# A minibinder against an archaeal cofactor biosynthesis domain

A histidine sits in a loop of this target, in a neighbourhood rich in prolines and glycines, with arginines to one side and a helical tyrosine to the other. The target is a dinitrogenase iron-molybdenum cofactor biosynthesis domain-containing protein from a Thermoprotei archaeon, and the binder is an 85-residue minibinder. Every structure and binding effect described here is computed, not measured.

Target: MGFRGRYGYRGGRGQGAGWGGGPPFMNVNLPSLQPPPQGGIRIAVATMDDKGLSSVIAPRFARAPFMTIIDVVQGKVISVKPISNPFSQVPRGAGSGLGQWLLSIGTSVVIGPHVGPNLGMILQQAGVRIELVPPGTPVIYALRKLGIMV

Starting binder: SEIERAFRIIKEVFKKFGVKPEKQRKVLNYFRRNPDLLLQAAEIFEEPLKNDLPKLAKKMLEAIIEYVEYMLEQEENGEYEEDDQ

In silico complex, binder last:
């Protein structure tokens, strides 16, 4: 899926892991993010709204309205950044597009409902930990389940 | 039973938020066919109900209802959206 239609996903884009210079999905605006903190992990959570830790897990993963990016250092949340999911409304390839974007921003763990085969394969092949929780699970509960101080 | 207790919790949530009877039946029927989801859903509602967190519980309920309605639409249409999950 990745480069059909050939737009370069290019890592190492300074601030943020956005895809400049023509991503595979030209109609998708990929936000720039700082790299994950040194010694920390980046968790991407499929959420229903932009309320950060007060949000809940969305019914769908690849088409979730938001990806809430949470950076954790030594088991403690240090940053919460809800981002409108740029792949929620694409005509095709939401799982593949989201998977590639999550890799490009340095994601180590994802939390969400089911993952489809394409999103799942991309994340698994890259060694991203996939944590499945029911739709509606509060973000705080999901983080506590992983042993993260909130 | 554990299943009966889980249904009681979900019905309590429906009552608290005034869920319409036809939507209640739709969700409960889906949970009968998917008891693992019923148990998981009931579990996550325990703390918000105990601690009277209605804003959180309402968001949780909306997500669960949206999920059930989406899954029922997929069953009715016979479609599977492989790359949308």
């Amino acid at each position: 899926m990745g480069f059909r239609g050939r737009y370069g996903y290019r890592g190492g884009r300074g601030q943020g892991a956005g895809w400049g210079g023509g991503p595979p999905f030209m109609n998708v605006n990929l936000p720039s993010l700082q790299p994950p903190p040194q010694g920390g992990i980046r968790i991407a959570v499929a959420t229903m709204d932009d309320k950060g830790l007060s949000s809940v897990i969305a019914p769908r993963f690849a088409r979730a309205p938001f990806m809430t990016i949470i950076d954790v250092v030594q088991g403690k949340v240090i940053s919460v950044k809800p981002i409108s999911n740029p792949f929620s409304q694409v005509p095709r390839g939401a799982g593949s597009g989201l998977g590639q974007w999550l890799l490009s921003i340095g994601t180590s763990v994802v939390i969400g409902p089911h993952v489809g085969p394409n999103l799942g394969m991309i994340l698994q092949q890259a060694g991203v930990r996939i944590e499945l929780v029911p739709p509606g699970t509060p973000v705080i509960y999901a983080l506590r389940k992983l042993g993260i101080m909130v | 039973s554990e299943i009966e207790r889980a249904f009681r919790i979900i019905k309590e949530v429906f009552k608290k938020f005034g869920v319409k009877p036809e939507k209640q039946r739709k969700v409960l029927n889906y949970f009968r066919r998917n008891p693992d989801l019923l148990l998981q859903a009931a579990e996550i509602f325990e703390e918000p109900l105990k601690n009277d967190l209605p804003k959180l519980a309402k968001k949780m309920l909306e997500a669960i209802i949206e999920y059930v309605e989406y899954m029922l639409e997929q069953e009715e249409n016979g479609e599977y959206e492989e790359d949308d999950q």

The binder's helix 4 crosses the target's Met48, Pro59 and His114, helix 3 lies along Pro134 and Tyr141, and an acidic tail reaches toward Arg63 and Asn118. Each variant is compared with its parent, the best design so far.

## The acidic tail

E81R reverses the charge of a tail glutamate that has no steady contact with the target. Predicted affinity stays about where it was. The arginine finds no partner either, and the parent keeps Glu81.

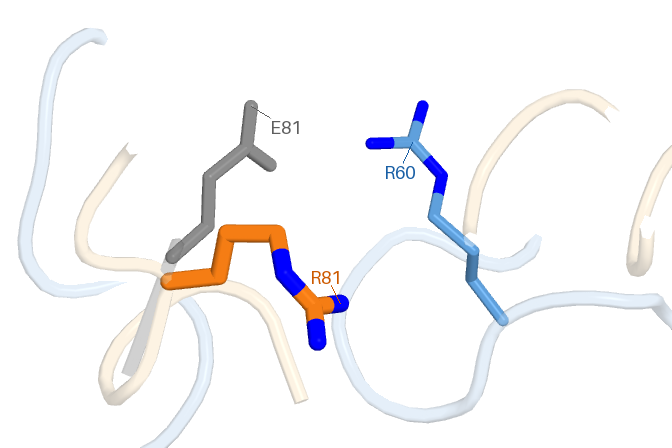
E81R near the target's Arg60, with the old side chain gray, the new one orange and target residues blue. Dashes in these pictures mark polar contacts in a single prediction; the description keeps to bonds found in a majority of the models.

E82D shortens the binder's Glu82, which rests against the target's Pro117. Modelled binding holds. The aspartate only grazes Gly116 and Pro117, so that packing seems to matter little here. Glu82 stays.

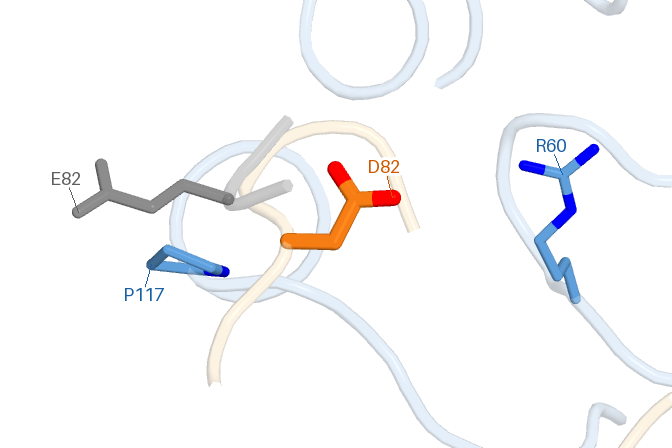
E82D with the target's Arg60 and Pro117.

## The middle of helix 4 and the tip of the tail

A63L enlarges an alanine that touches the target's Met48. The swap leaves a stronger predicted binder, which becomes the parent. Leucine reaches Met48, Pro59, Pro135 and Gly136, probably filling nonpolar space that a methyl group leaves empty. The pose also shifts: the binder's Leu37 meets the target's Pro134, while its Glu47 lets go of Tyr141 and Arg144.

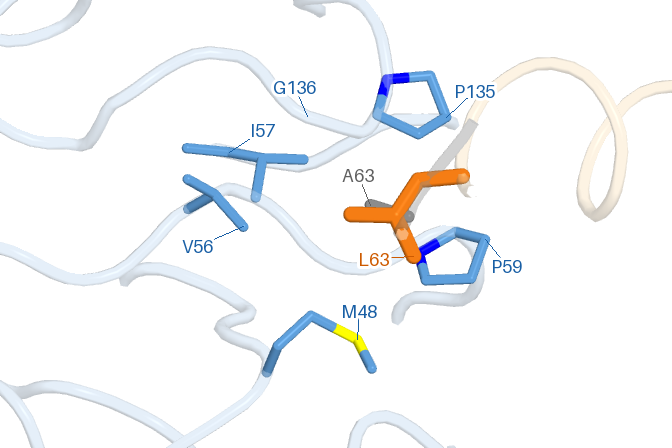
A63L among the target's Met48, Pro59, Pro135 and Gly136.

L63Q puts an amide in place of that leucine, against the same patch. This variant underperforms the parent in the prediction and is dropped. Glutamine touches the same residues, which suggests that covering them with a polar group is a poor substitute for hydrocarbon. The binder's Met71 also loses the target's His114.

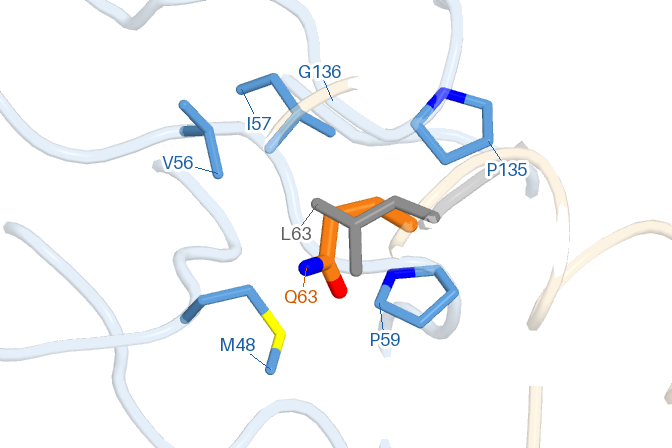
L63Q with the target's Met48, Pro59, Pro135 and Gly136.

D84I replaces a tail aspartate that, in this parent, only brushes the target's Ala94. The sequence is predicted to bind more tightly, and the swap is carried forward. Ile84 makes a backbone-to-backbone hydrogen bond with the target's Gly93. In the shifted pose, the binder's Tyr80 settles on His114 and Gly116, and its Tyr67 hydrogen-bonds to the backbone of Pro113. The isoleucine side chain has no clear packing partner, so the benefit may come from how the tail lies.

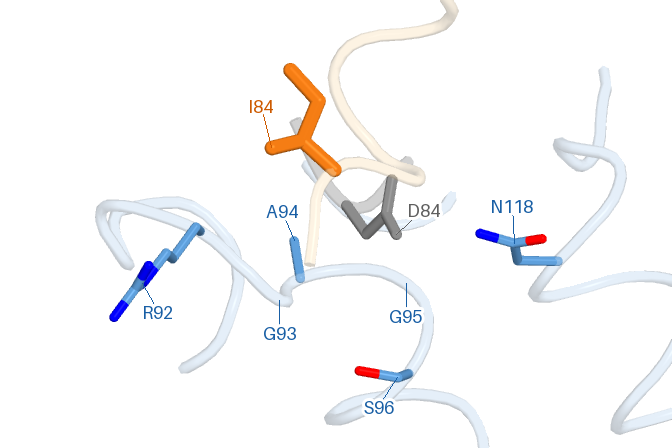
D84I beside the target's loop from Arg92 to Ser96, and Asn118.

L63F brings an aromatic ring to the leucine's place on the target's Met48, Pro59, Pro135 and Gly136. Predicted affinity falls sharply, and Leu63 stays. Phenylalanine keeps those contacts and adds the target's Val56, but the binder's Glu43 loses Tyr141 and its Asp83 loses a hydrogen bond to Leu119. The ring is probably too bulky to let the rest of the interface seat properly.

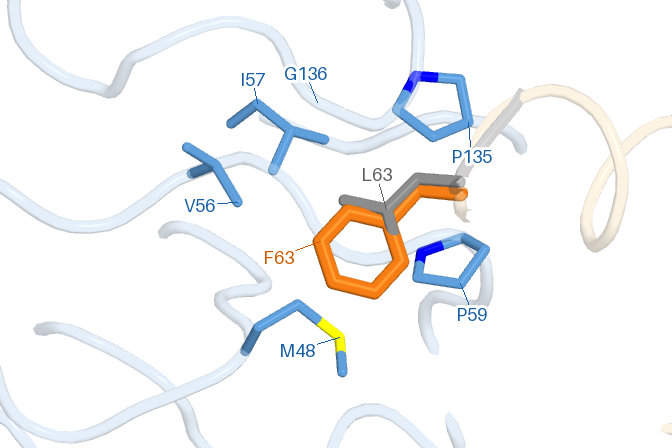
L63F with the target's Met48, Val56, Pro59, Pro135 and Gly136.

## Along both helices

Y70Q removes a ring that lies against the target's Arg60. Computed binding worsens, so the tyrosine is kept. Glutamine hydrogen-bonds to Arg60 and the backbone of Pro59, but these bonds apparently do not replace a broad aromatic face against arginine. The binder's Glu82 also loses its hold on the target's Ala62 and Arg63.

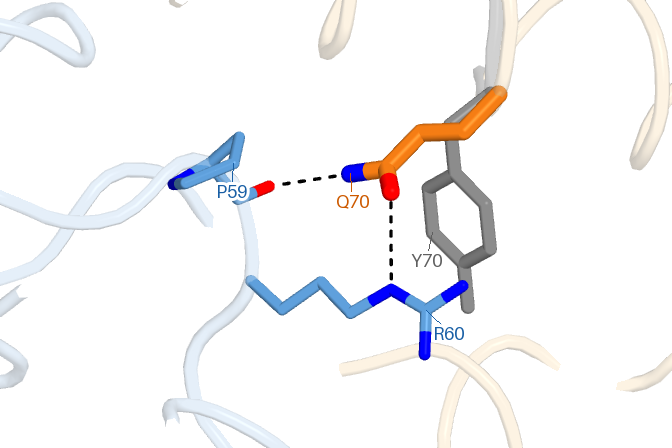
Y70Q with the target's Pro59 and Arg60.

L56V trims a binder leucine that just reaches the target's Val56. The result is about as good a binder by prediction, and the parent stands. The new valine makes no steady contact, consistent with a peripheral position.

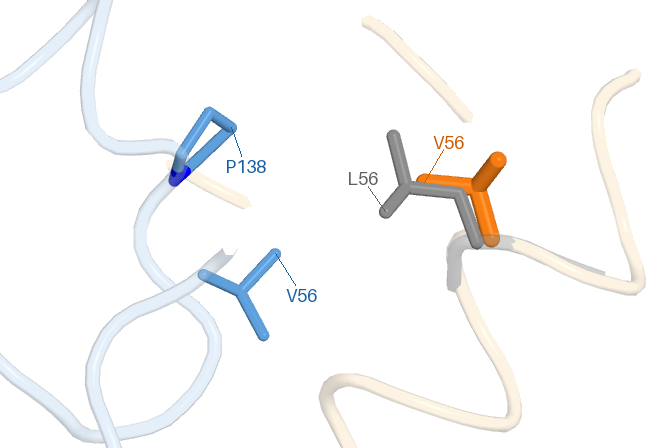
L56V near the target's Val56 and Pro138.

A41K puts a long, positive side chain on helix 3, where alanine lightly touches the target's Pro134. This variant falls far short of the parent in predicted binding and is discarded. No reliable pose emerges, so there are no contacts to interpret. Lysine may simply be too large or too polar for the spot.

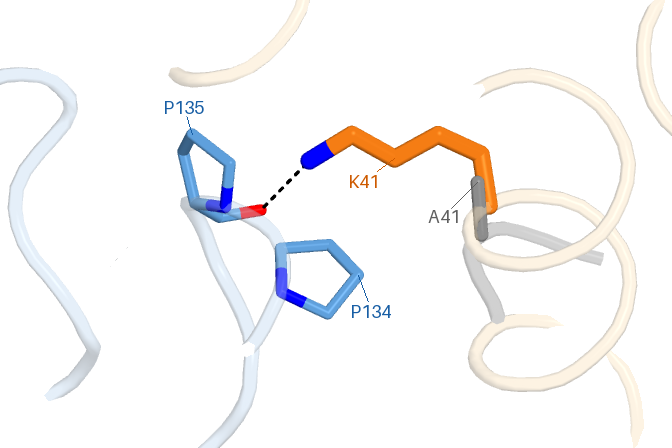
A41K with the target's Pro134 and Pro135.

Y67F takes the hydroxyl off a tyrosine that packs against the target's Pro59, Pro113, His114 and Pro135 and hydrogen-bonds to the backbone of Pro113. The sequence is expected to bind about as tightly as before. Phenylalanine preserves the packing without the hydrogen bond, so the hydroxyl looks dispensable. Tyr67 remains in the parent.

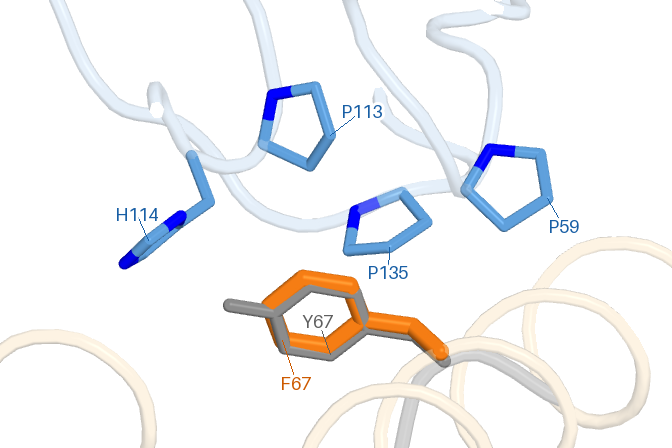
Y67F among the target's Pro59, Pro113, His114 and Pro135.

A41D gives the alanine beside the target's Pro134 a short, negative side chain. Predicted affinity drops steeply, and Ala41 is retained. The pose moves, leaving the aspartate in glancing contact with the target's Tyr141 and Lys145, while the binder's Glu43 loses Tyr141 and its Met60 loses Pro138. Since both charges fare badly, this position probably needs something small and nonpolar.

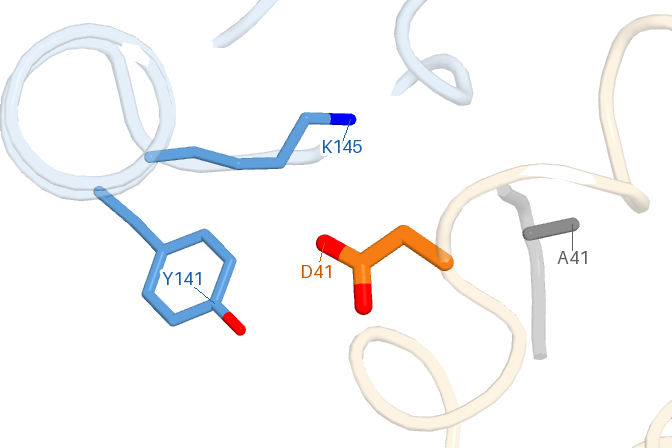
A41D with the target's Tyr141 and Lys145, the old binder laid onto the new pose.

## The tail's contacts with the target loops

D83K reverses the charge of an aspartate that nestles against the target's Gly116, Pro117 and Asn118 and hydrogen-bonds to the backbone of Asn118 and Leu119. Modelled binding worsens, and the swap is set aside. Lysine merely skims His114 and Val115, and the binder's Tyr80 and Glu81 lose contacts too. Asn118 lies at the start of a target helix, where free backbone NH groups would suit a carboxylate and offer lysine little.

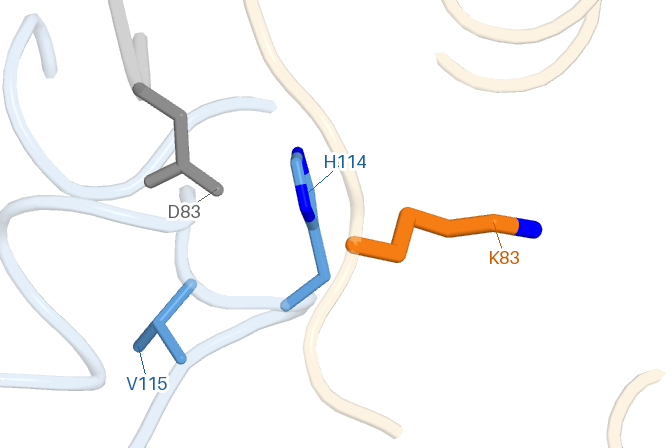
D83K with the target's His114 and Val115, the old binder laid onto the new pose.

E81L replaces a glutamate that now forms a salt bridge with the target's Arg63. This leaves a weaker predicted binder, so Glu81 stays. Leucine makes no steady contact, the pose shifts, and the binder's Tyr80 comes off His114 and Gly116. Arginine was tolerated here in a parent without that salt bridge, so the acid likely matters only once the tail is placed to use it.

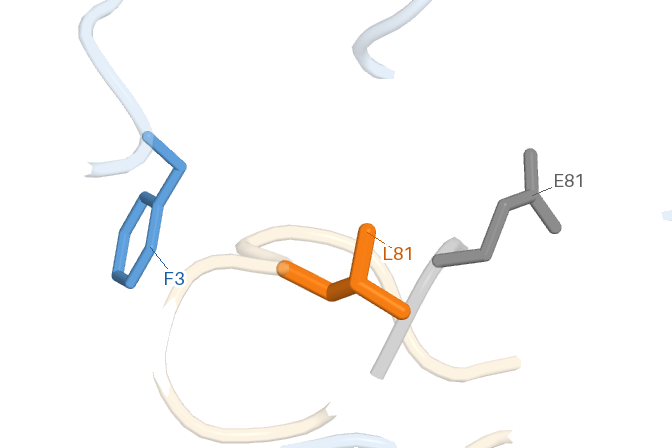
E81L with the target's Phe3, the old binder laid onto the new pose.

## The tyrosine and proline surfaces

P48L swaps a helix 3 proline that has no steady target contact in this parent. The variant outperforms the parent in predicted binding and takes its place. Leu48 packs against the target's Tyr141, as does the binder's Glu47, while Glu43 gives up that residue. The binder's Gln40 also gains a hydrogen bond to Lys145. Nonpolar contact with the ring is a plausible cause, and removing proline may also let the helix sit more comfortably.

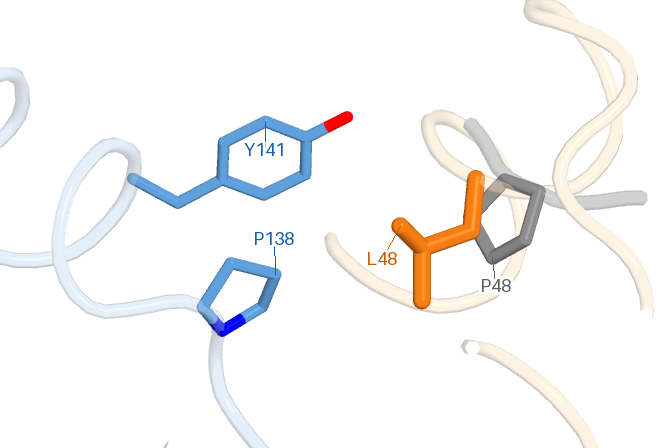
P48L with the target's Pro138 and Tyr141.

I64V removes a methyl group from a binder isoleucine at the fringe of the target's Pro135. The sequence is computed to bind with roughly unchanged tightness, and Ile64 is kept. Valine touches Pro135 just as lightly, so little seems to depend on the extra carbon.

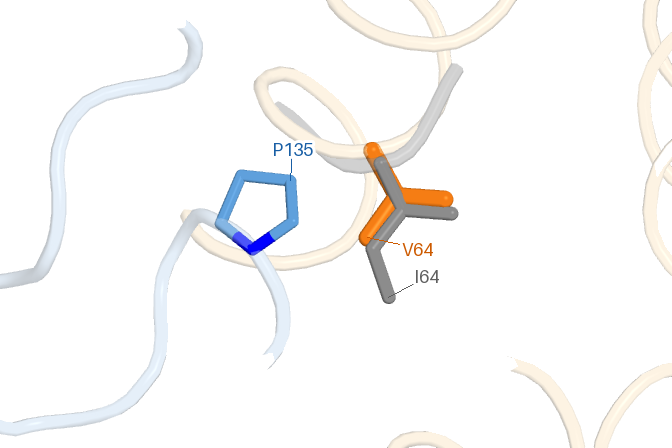
I64V beside the target's Pro135.

Y67I puts a branched aliphatic side chain where tyrosine lies against the target's Pro59, Pro113, His114 and Pro135. Predicted affinity falls, and the parent stands. In a shifted pose, isoleucine touches only Pro59 and Arg60, and the binder's Tyr80 also leaves His114. Given that phenylalanine is tolerated, the flat ring's reach appears to be what counts.

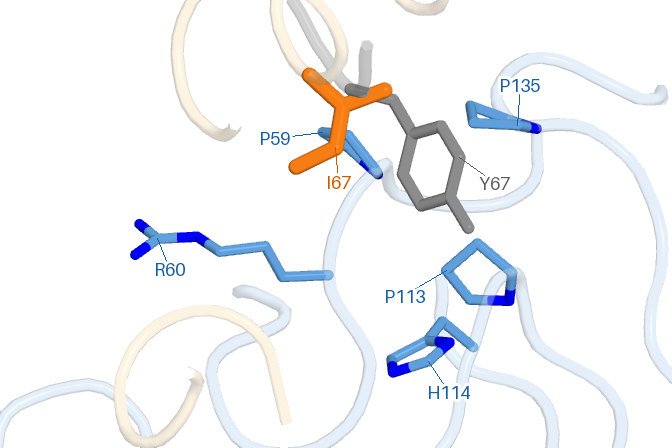
Y67I with the target's Pro59, Arg60, Pro113, His114 and Pro135.

## What the target wants

The best design carries P48L/A63L/D84I. It is predicted to bind far better than the starting binder, with a confidently modelled interface.

Final binder: SEIERAFRIIKEVFKKFGVKPEKQRKVLNYFRRNPDLLLQAAEIFEELLKNDLPKLAKKMLELIIEYVEYMLEQEENGEYEEDIQ

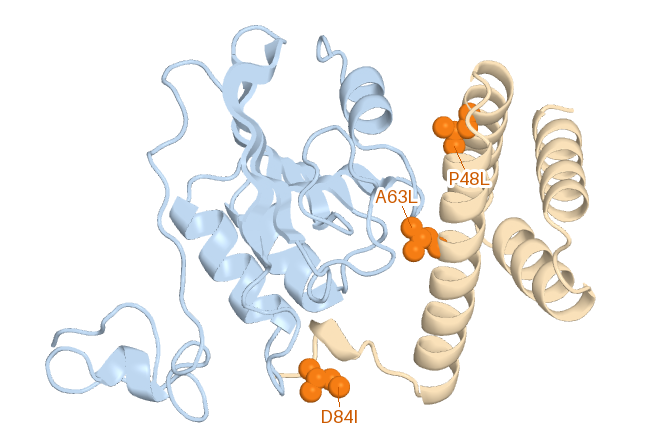
The final complex, with the target pale blue, the binder pale orange and the side chains that differ from the start as orange spheres.

On the binder's helix 4, the predictions favor a medium-sized aliphatic residue at position 63, against the target's Met48, Pro59, Pro135 and Gly136: leucine does better than alanine, glutamine or phenylalanine. Position 67 wants an aromatic ring against His114 and the surrounding prolines, with the hydroxyl optional, and position 70 prefers tyrosine to glutamine against Arg60. On helix 3, they favor leucine at 48 against the target's Tyr141 and alanine at 41 beside Pro134.

In the tail, the predictions favor Asp83 against the target's Asn118 and Leu119 backbone, Glu81 within reach of Arg63, and isoleucine over aspartate at 84. Binder positions 56, 64 and 82 tolerated the conservative shortening tried. The changes to avoid are a charged side chain at 41, a ring or an amide at 63, loss of the ring at 67 or 70, and removal of a tail acid that has found a partner.